# Residue replacements in a nanobody against a helix-turn-helix protein

The target is a helix-turn-helix DNA binding domain protein.

Target sequence: MSELVCQICDKQRNSLVNYKSRLNPDMEFMACSPCASGEIEPRWLVILMARSGTDVSRWVENRLYYGDDITSDHLN

Starting nanobody binder, numbered sequentially along the chain: EVQLVESGGGLVQPGGSLTLSCAASGFTFDTLKDAWYRQAPGKKRELVAGIYFNGEIRYDDSVKGRFTISRDNAKNSVYLQMNSLRAEDTAVYYCARTESLSSGLLDQVWGQGTLVTVSS

Folding the sequences together gives this model.
């Protein structure tokens, strides 16, 4: 059984690509094509970057992340 | 590179409980996430529970209220407490750790898996 698990959506896939994060360019993910082409970021990274002072409005407002909804309480 | 070893799997009656353990050893980088996945025969491997660097926890809907993930940093270990077990929980359970490498790449390491069988 394949152990190719997308590092963004946590789903097992047939293949992964190397995706350089648009939110944090110092990070790269092994991601499935839907996540990479959609420029989807992991929810934990959006929260981490927001708490570090990065403007994450593009990702939050456009739901460009995978996971449970992000609320204002998460962004502190 | 980190190495992960799962333990605690076995045969249990429906409604029973098990605790899975995942012991990490070896060289480690910054840990971003520890998680449990499971894979039933003929199915894809699916996330069960995850615990992130900031303590945030995520559960699959099918296990919420029954399973609890926890982490003991001093023992470099991750646990999955499974209560109210059902036949559909039968699977091989895998521990996985996602680490941030100095190159900016993420490295995901898997354990060998431990079998949980829920049967009367």
């Amino acid at each position: 059984m394949s152990e190719l698990v997308c590092q963004i959506c946590d789903k097992q896939r047939n293949s992964l690509v190397n995706y350089k994060s648009r939110l944090n360019p110092d990070m790269e993910f092994m991601a499935c094509s839907p996540c990479a082409s959609g420029e989807i970021e992991p929810r934990w990274l959006v929260i981490l970057m927001a708490r570090s002072g990065t403007d994450v409005s593009r990702w939050v407002e456009n739901r460009l992340y995978y996971g449970d909804d992000i609320t204002s309480d998460h962004l502190n | 590179e980190v190495q992960l070893v799962e333990s605690g799997g076995g045969l249990v009656q429906p409604g029973g409980s098990l605790t899975l353990s995942c012991a990490a050893s070896g060289f480690t980088f910054d840990t971003l996430k520890d998680a449990w996945y499971r894979q039933a025969p003929g199915k894809k491997r699916e996330l069960v529970a995850g615990i992130y660097f900031n303590g945030e926890i995520r559960y699959d809907d099918s296990v919420k209220g029954r399973f609890t993930i926890s982490r003991d940093n001093a023992k470099n270990s991750v646990y999955l407490q499974m209560n109210s077990l059902r036949a559909e929980d039968t699977a091989v359970y895998y521990c996985a750790r996602t680490e941030s490498l100095s190159s900016g790449l993420l490295d995901q390491v898997w354990g060998q898996g431990t079998l949980v069988t829920v049967s009367s």

All structures and binding effects here are model predictions, so experiments might show something different.

## 1. Glu56Phe + Leu105Arg + Gln108Thr

Binder Glu56, in CDR2, forms a salt bridge with target Arg43. In CDR3, Leu105 rests against target Glu28 and Gln108 grazes target Val5. Does Glu56Phe + Leu105Arg + Gln108Thr leave binding intact?

Yes, and it is predicted to improve it. Phe56 lies against target Ile47, Arg105 adds a salt bridge to its contact with target Glu28, and Thr108 brushes target Gln7. Binder Leu106 gains a backbone hydrogen bond to target Gln7, while binder Arg58 leaves target Tyr66. The new charge pair may help, but this variant cannot separate the replacements. All three enter the parent sequence, the best design so far.

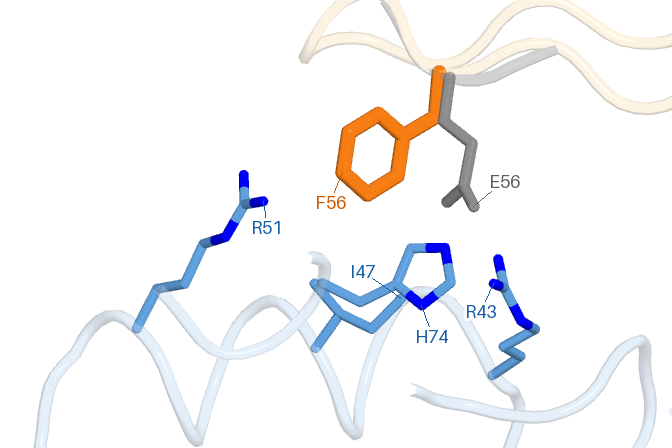
Glu56Phe, with the old side chain in gray, the new one in orange, and target Arg43, Ile47, Arg51 and His74 in blue. Each close-up shows one of several predicted models, with close polar atoms joined by dashes; the text counts only contacts that most of the models share.

## 2. Gly104Lys

Binder Gly104, in CDR3, makes a backbone-to-backbone hydrogen bond with target Glu28. With Gly104Lys, would the binder hold the target more firmly?

No, it is expected to hold far less firmly, and no reliable bound arrangement emerges. Glycine has no side chain and unusual backbone freedom, which probably let the two backbones meet. The parent sequence keeps it.

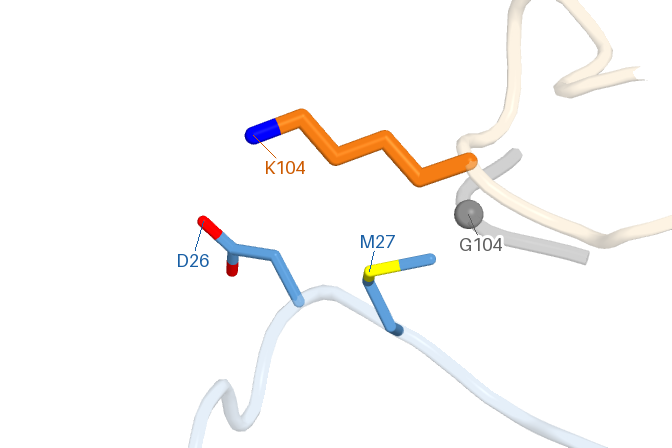
Gly104Lys beside target Asp26 and Met27.

## 3. Asn54Ser

Binder Asn54, in CDR2, has no lasting contact with the target. What does Asn54Ser do to the interaction?

It greatly loosens the predicted interaction, and the binder cannot be placed with confidence. Direct contacts do not explain this. Asparagine may support the loop that presents binder Tyr52 and Phe53, and it stays.

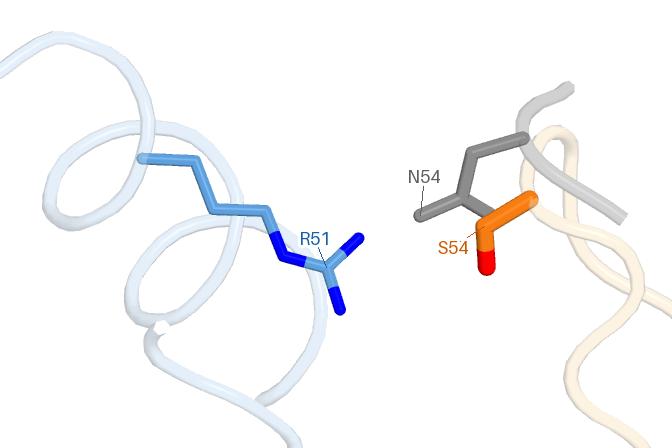
Asn54Ser near target Arg51.

## 4. Gly104Pro

Binder Gly104 pairs its backbone with that of target Glu28. How is binding affected by Gly104Pro?

Very negatively in the prediction, which yields no dependable complex. Proline restricts the backbone and lacks an amide hydrogen, either of which could spoil the pairing. The parent sequence stands.

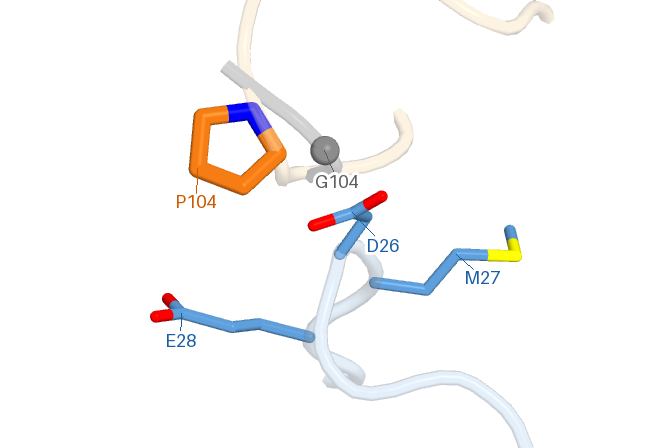
Gly104Pro with target Asp26, Met27 and Glu28.

## 5. Asp30Ser

Binder Asp30, in CDR1, makes no consistent target contact. If the Asp30Ser variant were made, would it lose grip on the target?

No, its grip is predicted to tighten. Ser30 has no steady partner either, though binder Arg58 regains contact with target Tyr66. Nothing at position 30 explains the gain directly, so loop shape or overall charge may be involved. Ser30 joins the parent sequence.

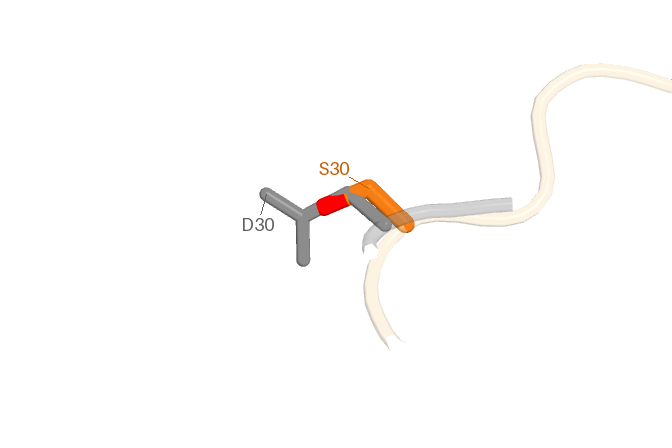
Asp30Ser, with no target residue near enough to be drawn.

## 6. Leu32Asp

Binder Leu32, in CDR1, sits against target Trp44. Does Leu32Asp leave binding intact?

No, it severely impairs predicted binding, leaving no convincing bound position. A short, charged side chain is probably a poor substitute for leucine against the largely nonpolar indole ring. Leu32 is retained.

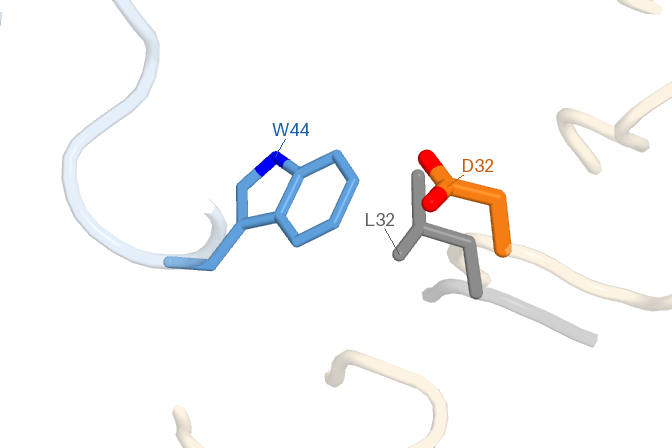
Leu32Asp beside target Trp44.

## 7. Arg105Leu

Binder Arg105 forms a salt bridge with target Glu28. With Arg105Leu, which restores the starting residue, would the binder hold on more firmly?

No, far less firmly, according to the prediction. Leu105 still touches target Glu28 but cannot pair with its charge, and a new contact between binder Phe53 and target Trp44 does not compensate. This reversal isolates the value of arginine and suggests that it contributes to the gain in variant 1. Arg105 stays.

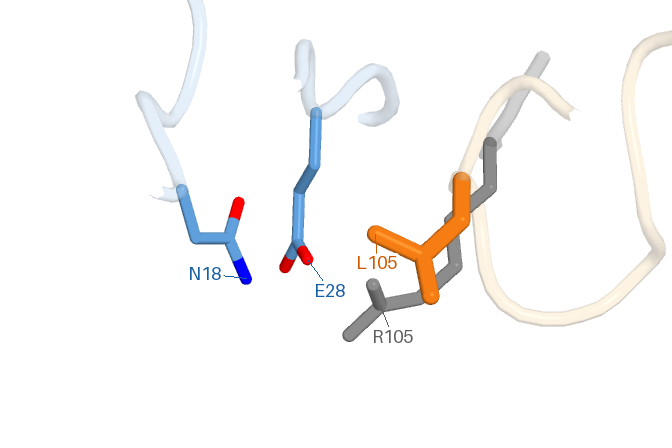
Arg105Leu with target Asn18 and Glu28.

## 8. Arg105Tyr

In the parent sequence, Arg105 pairs with the carboxylate of target Glu28. What does Arg105Tyr do to the interaction?

It loosens the modelled interaction sharply. Tyr105 only skims target Asn18 and Glu28. Neither an aliphatic nor an aromatic side chain stands in for arginine, which points to positive charge as the useful feature. The replacement is dropped.

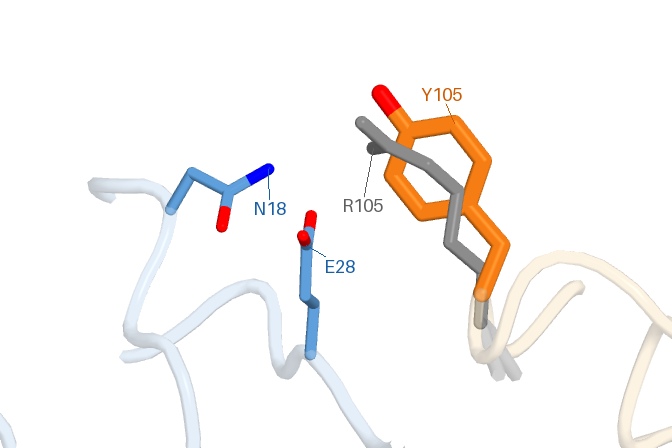
Arg105Tyr with target Asn18 and Glu28.

## 9. Phe56Glu

Binder Phe56 lies against target Ile47 and His74. How is binding affected by Phe56Glu, a return to the starting residue?

Positively, in the prediction. Glu56 restores the salt bridge with target Arg43, which appears to be worth more than the aromatic contacts. Variant 1 therefore probably improves in spite of its phenylalanine. The parent sequence takes Glu56 and keeps Ser30, Arg105 and Thr108.

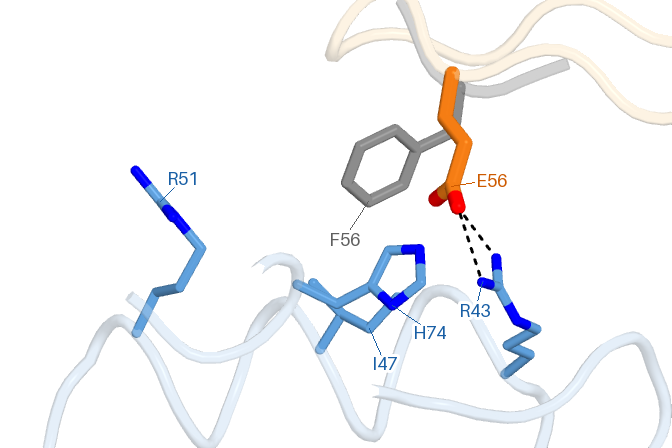
Phe56Glu among target Arg43, Ile47, Arg51 and His74.

## 10. Leu32Phe

Binder Leu32 makes a nonpolar contact with target Trp44. If the Leu32Phe variant were made, would it lose grip?

Yes, its computed grip loosens greatly, although Phe32 still meets target Trp44. Binder Phe53 shifts from target Leu48 to Trp44, and binder Leu106 picks up target Met27. The ring may disturb the fit of neighboring side chains, so being hydrophobic seems insufficient here. Leu32 stays.

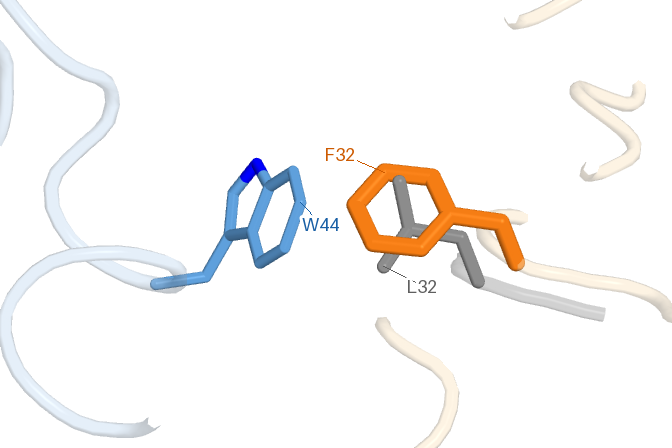
Leu32Phe beside target Trp44.

## 11. Lys33Asp

Binder Lys33, in CDR1, forms a salt bridge with target Asp10. Does Lys33Asp leave binding intact?

No, predicted binding is badly impaired, and no trustworthy complex results. Reversing the charge likely turns an attraction to target Asp10 into repulsion. The parent sequence keeps Lys33.

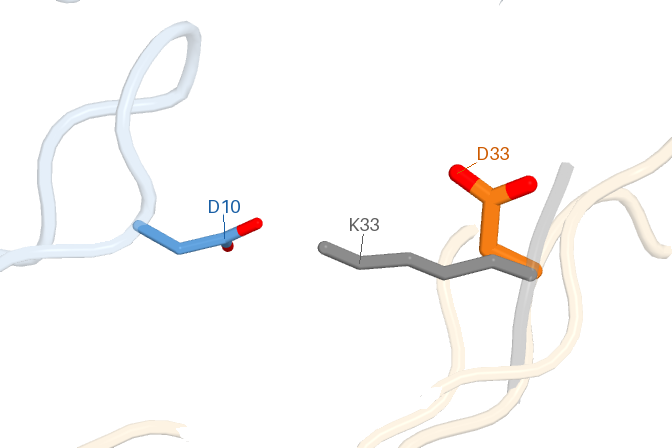
Lys33Asp laid onto the pose of the parent sequence, beside target Asp10.

## 12. Gly104Glu

Binder Gly104 is hydrogen-bonded to the backbone of target Glu28. Would Gly104Glu make the binder hold on more firmly?

No, the expected hold is much weaker, with no well-defined placement. Besides giving up glycine's compactness, glutamate may be repelled by target Asp26 and Glu28. It is not carried forward.

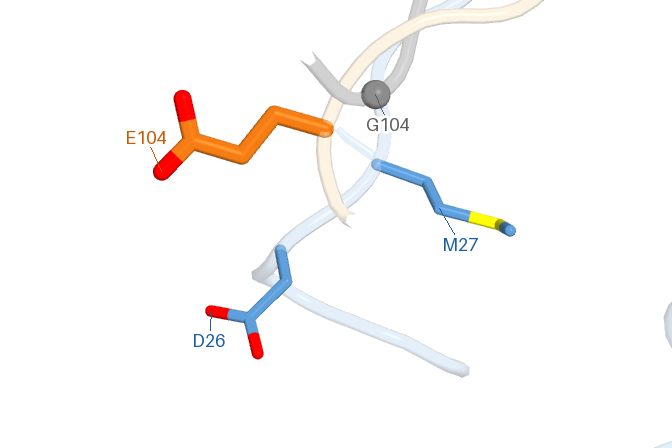
Gly104Glu near target Asp26 and Met27.

## 13. Ser103Arg + Gly104Val + Leu106Met

In the binder's CDR3, Ser103 grazes target Asp26 and Gly104 bonds to the backbone of target Glu28. Binder Leu106 rests on target Gln7 and Phe29, with a backbone hydrogen bond to the former. What does Ser103Arg + Gly104Val + Leu106Met do to the interaction?

It loosens the predicted interaction greatly. Arg103 and Val104 only brush target Asp26 and Met27, and the backbone bond at 104 gives way to a faint touch on target Glu28. Met106 keeps the hydrogen bond to target Gln7 and lies against target Met27 and Phe29. Binder Arg105 loses its salt bridge.

Losing both bonds to target Glu28 is a plausible cause, though no single replacement can be blamed. None is kept.

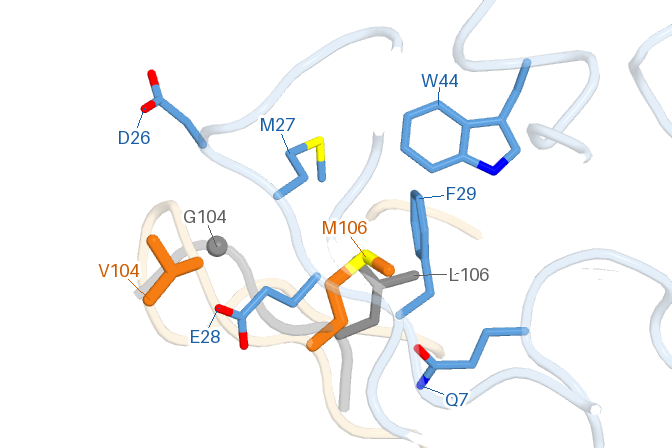
Leu106Met and Gly104Val with target Gln7, Asp26, Met27, Glu28, Phe29 and Trp44.

## 14. Gly104Met

Binder Gly104 meets target Glu28 backbone to backbone. How is binding affected by Gly104Met?

Negatively, though the predicted loss is smaller than for the earlier replacements here. Met104 settles against target Asp26 and Met27 without the backbone bond, and binder Phe53 loses target Leu48. The flexible, uncharged side chain may recover part of the cost through packing. Gly104 remains.

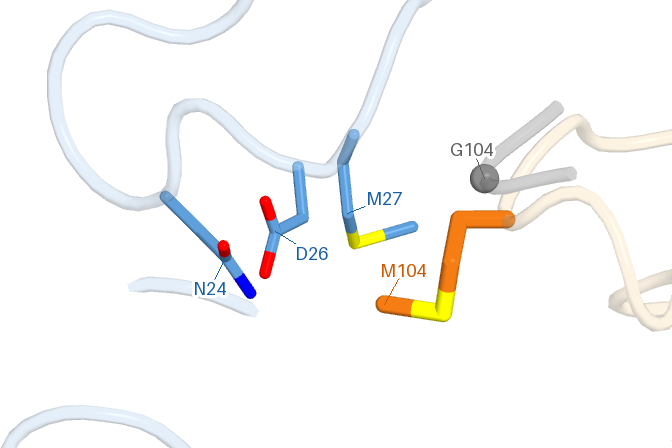
Gly104Met with target Asn24, Asp26 and Met27.

## 15. Leu32Tyr

Binder Leu32 leans on the ring of target Trp44. If the Leu32Tyr variant were made, would it lose grip?

Yes, its grip is expected to loosen drastically, and its position on the target is uncertain. A rigid ring with a polar hydroxyl probably fits poorly where branched leucine sits. The parent sequence is unchanged.

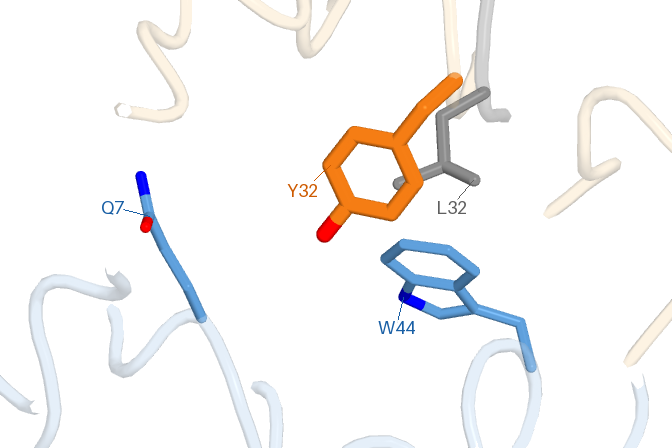
Leu32Tyr near target Gln7 and Trp44.

## 16. Leu32Trp

The partner of binder Leu32 is target Trp44. Does Leu32Trp leave binding intact?

No, it impairs predicted binding, though less than phenylalanine or tyrosine does. Trp32 reaches target Met27, Trp44 and Leu48. Binder Phe53 gains contact with target Trp44, and binder Glu56 hydrogen-bonds to target His74. However, binder Arg45 loses a salt bridge with target Glu3, binder Leu106 stops packing against target Gln7, and binder Arg58 approaches the like charge of target Arg43.

The added contacts seem to come at the expense of fit elsewhere, so Leu32 stays.

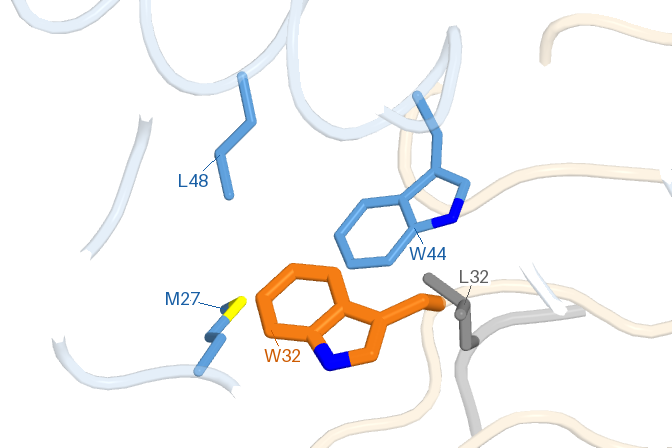
Leu32Trp with target Met27, Trp44 and Leu48.

## 17. Leu106Asn

Binder Leu106 nestles against target Gln7 and Phe29 and makes a backbone hydrogen bond to that glutamine. With Leu106Asn, would the binder hold on more firmly?

No, far less firmly in the model. Asn106 keeps that bond and the contact with target Phe29, and adds hydrogen bonds to the backbone of target Glu28. Binder Phe53 also gains target Trp44. Yet the packing against target Gln7 disappears, as does the salt bridge from binder Arg105. The extra hydrogen bonds apparently cannot repay these losses, and Leu106 is kept.

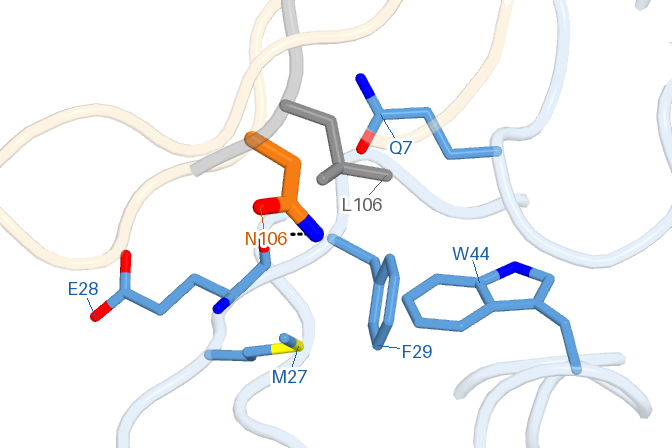
Leu106Asn among target Gln7, Met27, Glu28, Phe29 and Trp44.

## 18. Gly104Asp

Binder Gly104 ties CDR3 to the backbone of target Glu28. What does Gly104Asp do to the interaction?

It greatly loosens the computed interaction, and no credible bound arrangement is found. As with glutamate, a negative side chain probably suits neither the close backbone approach nor the acidic target residues nearby. The parent sequence keeps glycine.

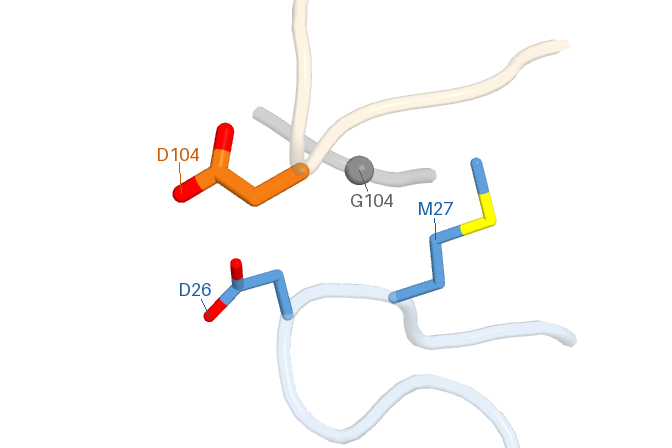
Gly104Asp beside target Asp26 and Met27.

## What this target wants from a binder

The best design is variant 9, which differs from the start by Asp30Ser + Leu105Arg + Gln108Thr. It is predicted to bind far better than the start, with moderate confidence in the modelled interface.

Final sequence: EVQLVESGGGLVQPGGSLTLSCAASGFTFSTLKDAWYRQAPGKKRELVAGIYFNGEIRYDDSVKGRFTISRDNAKNSVYLQMNSLRAEDTAVYYCARTESLSSGRLDTVWGQGTLVTVSS

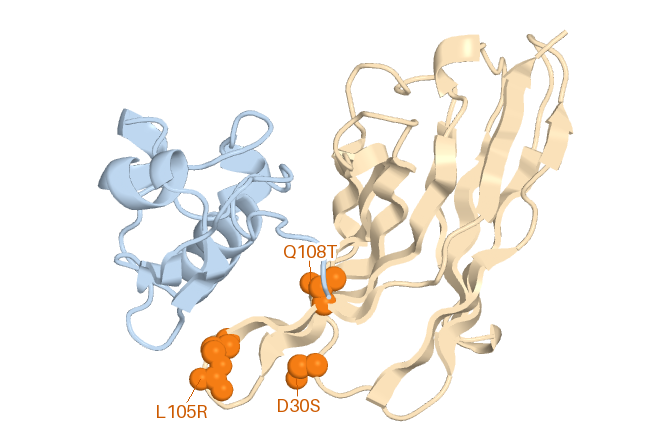
The whole final complex, with the target in pale blue, the binder in pale orange, and the side chains that differ from the start as orange spheres.

The predictions favor complementary charges: binder Lys33 opposite target Asp10, binder Glu56 opposite target Arg43, and binder Arg105 opposite target Glu28. They also favor glycine at binder position 104, for backbone pairing with target Glu28, and two binder leucines, Leu32 against target Trp44 and Leu106 against target Gln7 and Phe29. Among binder positions without steady contacts, they prefer serine to aspartate at 30 and asparagine to serine at 54. The contribution of Thr108 is never isolated.

Other modelled contacts go untested by replacement. Binder Tyr52 and Phe53 cover target Trp44 and Leu48, while framework residues Tyr37, Lys44, Arg45, Leu47 and Trp110 engage the target's Glu3, Val5, Asp10 and Gln12.

In the binder, the predictions disfavor removing or reversing the paired charges, adding any of the tested side chains at 104, placing aspartate or an aromatic ring at 32, and using asparagine at 106. Extra contacts bring no predicted gain in the variants that lose an established salt bridge at 45 or 105, or the backbone bond at 104, along the way.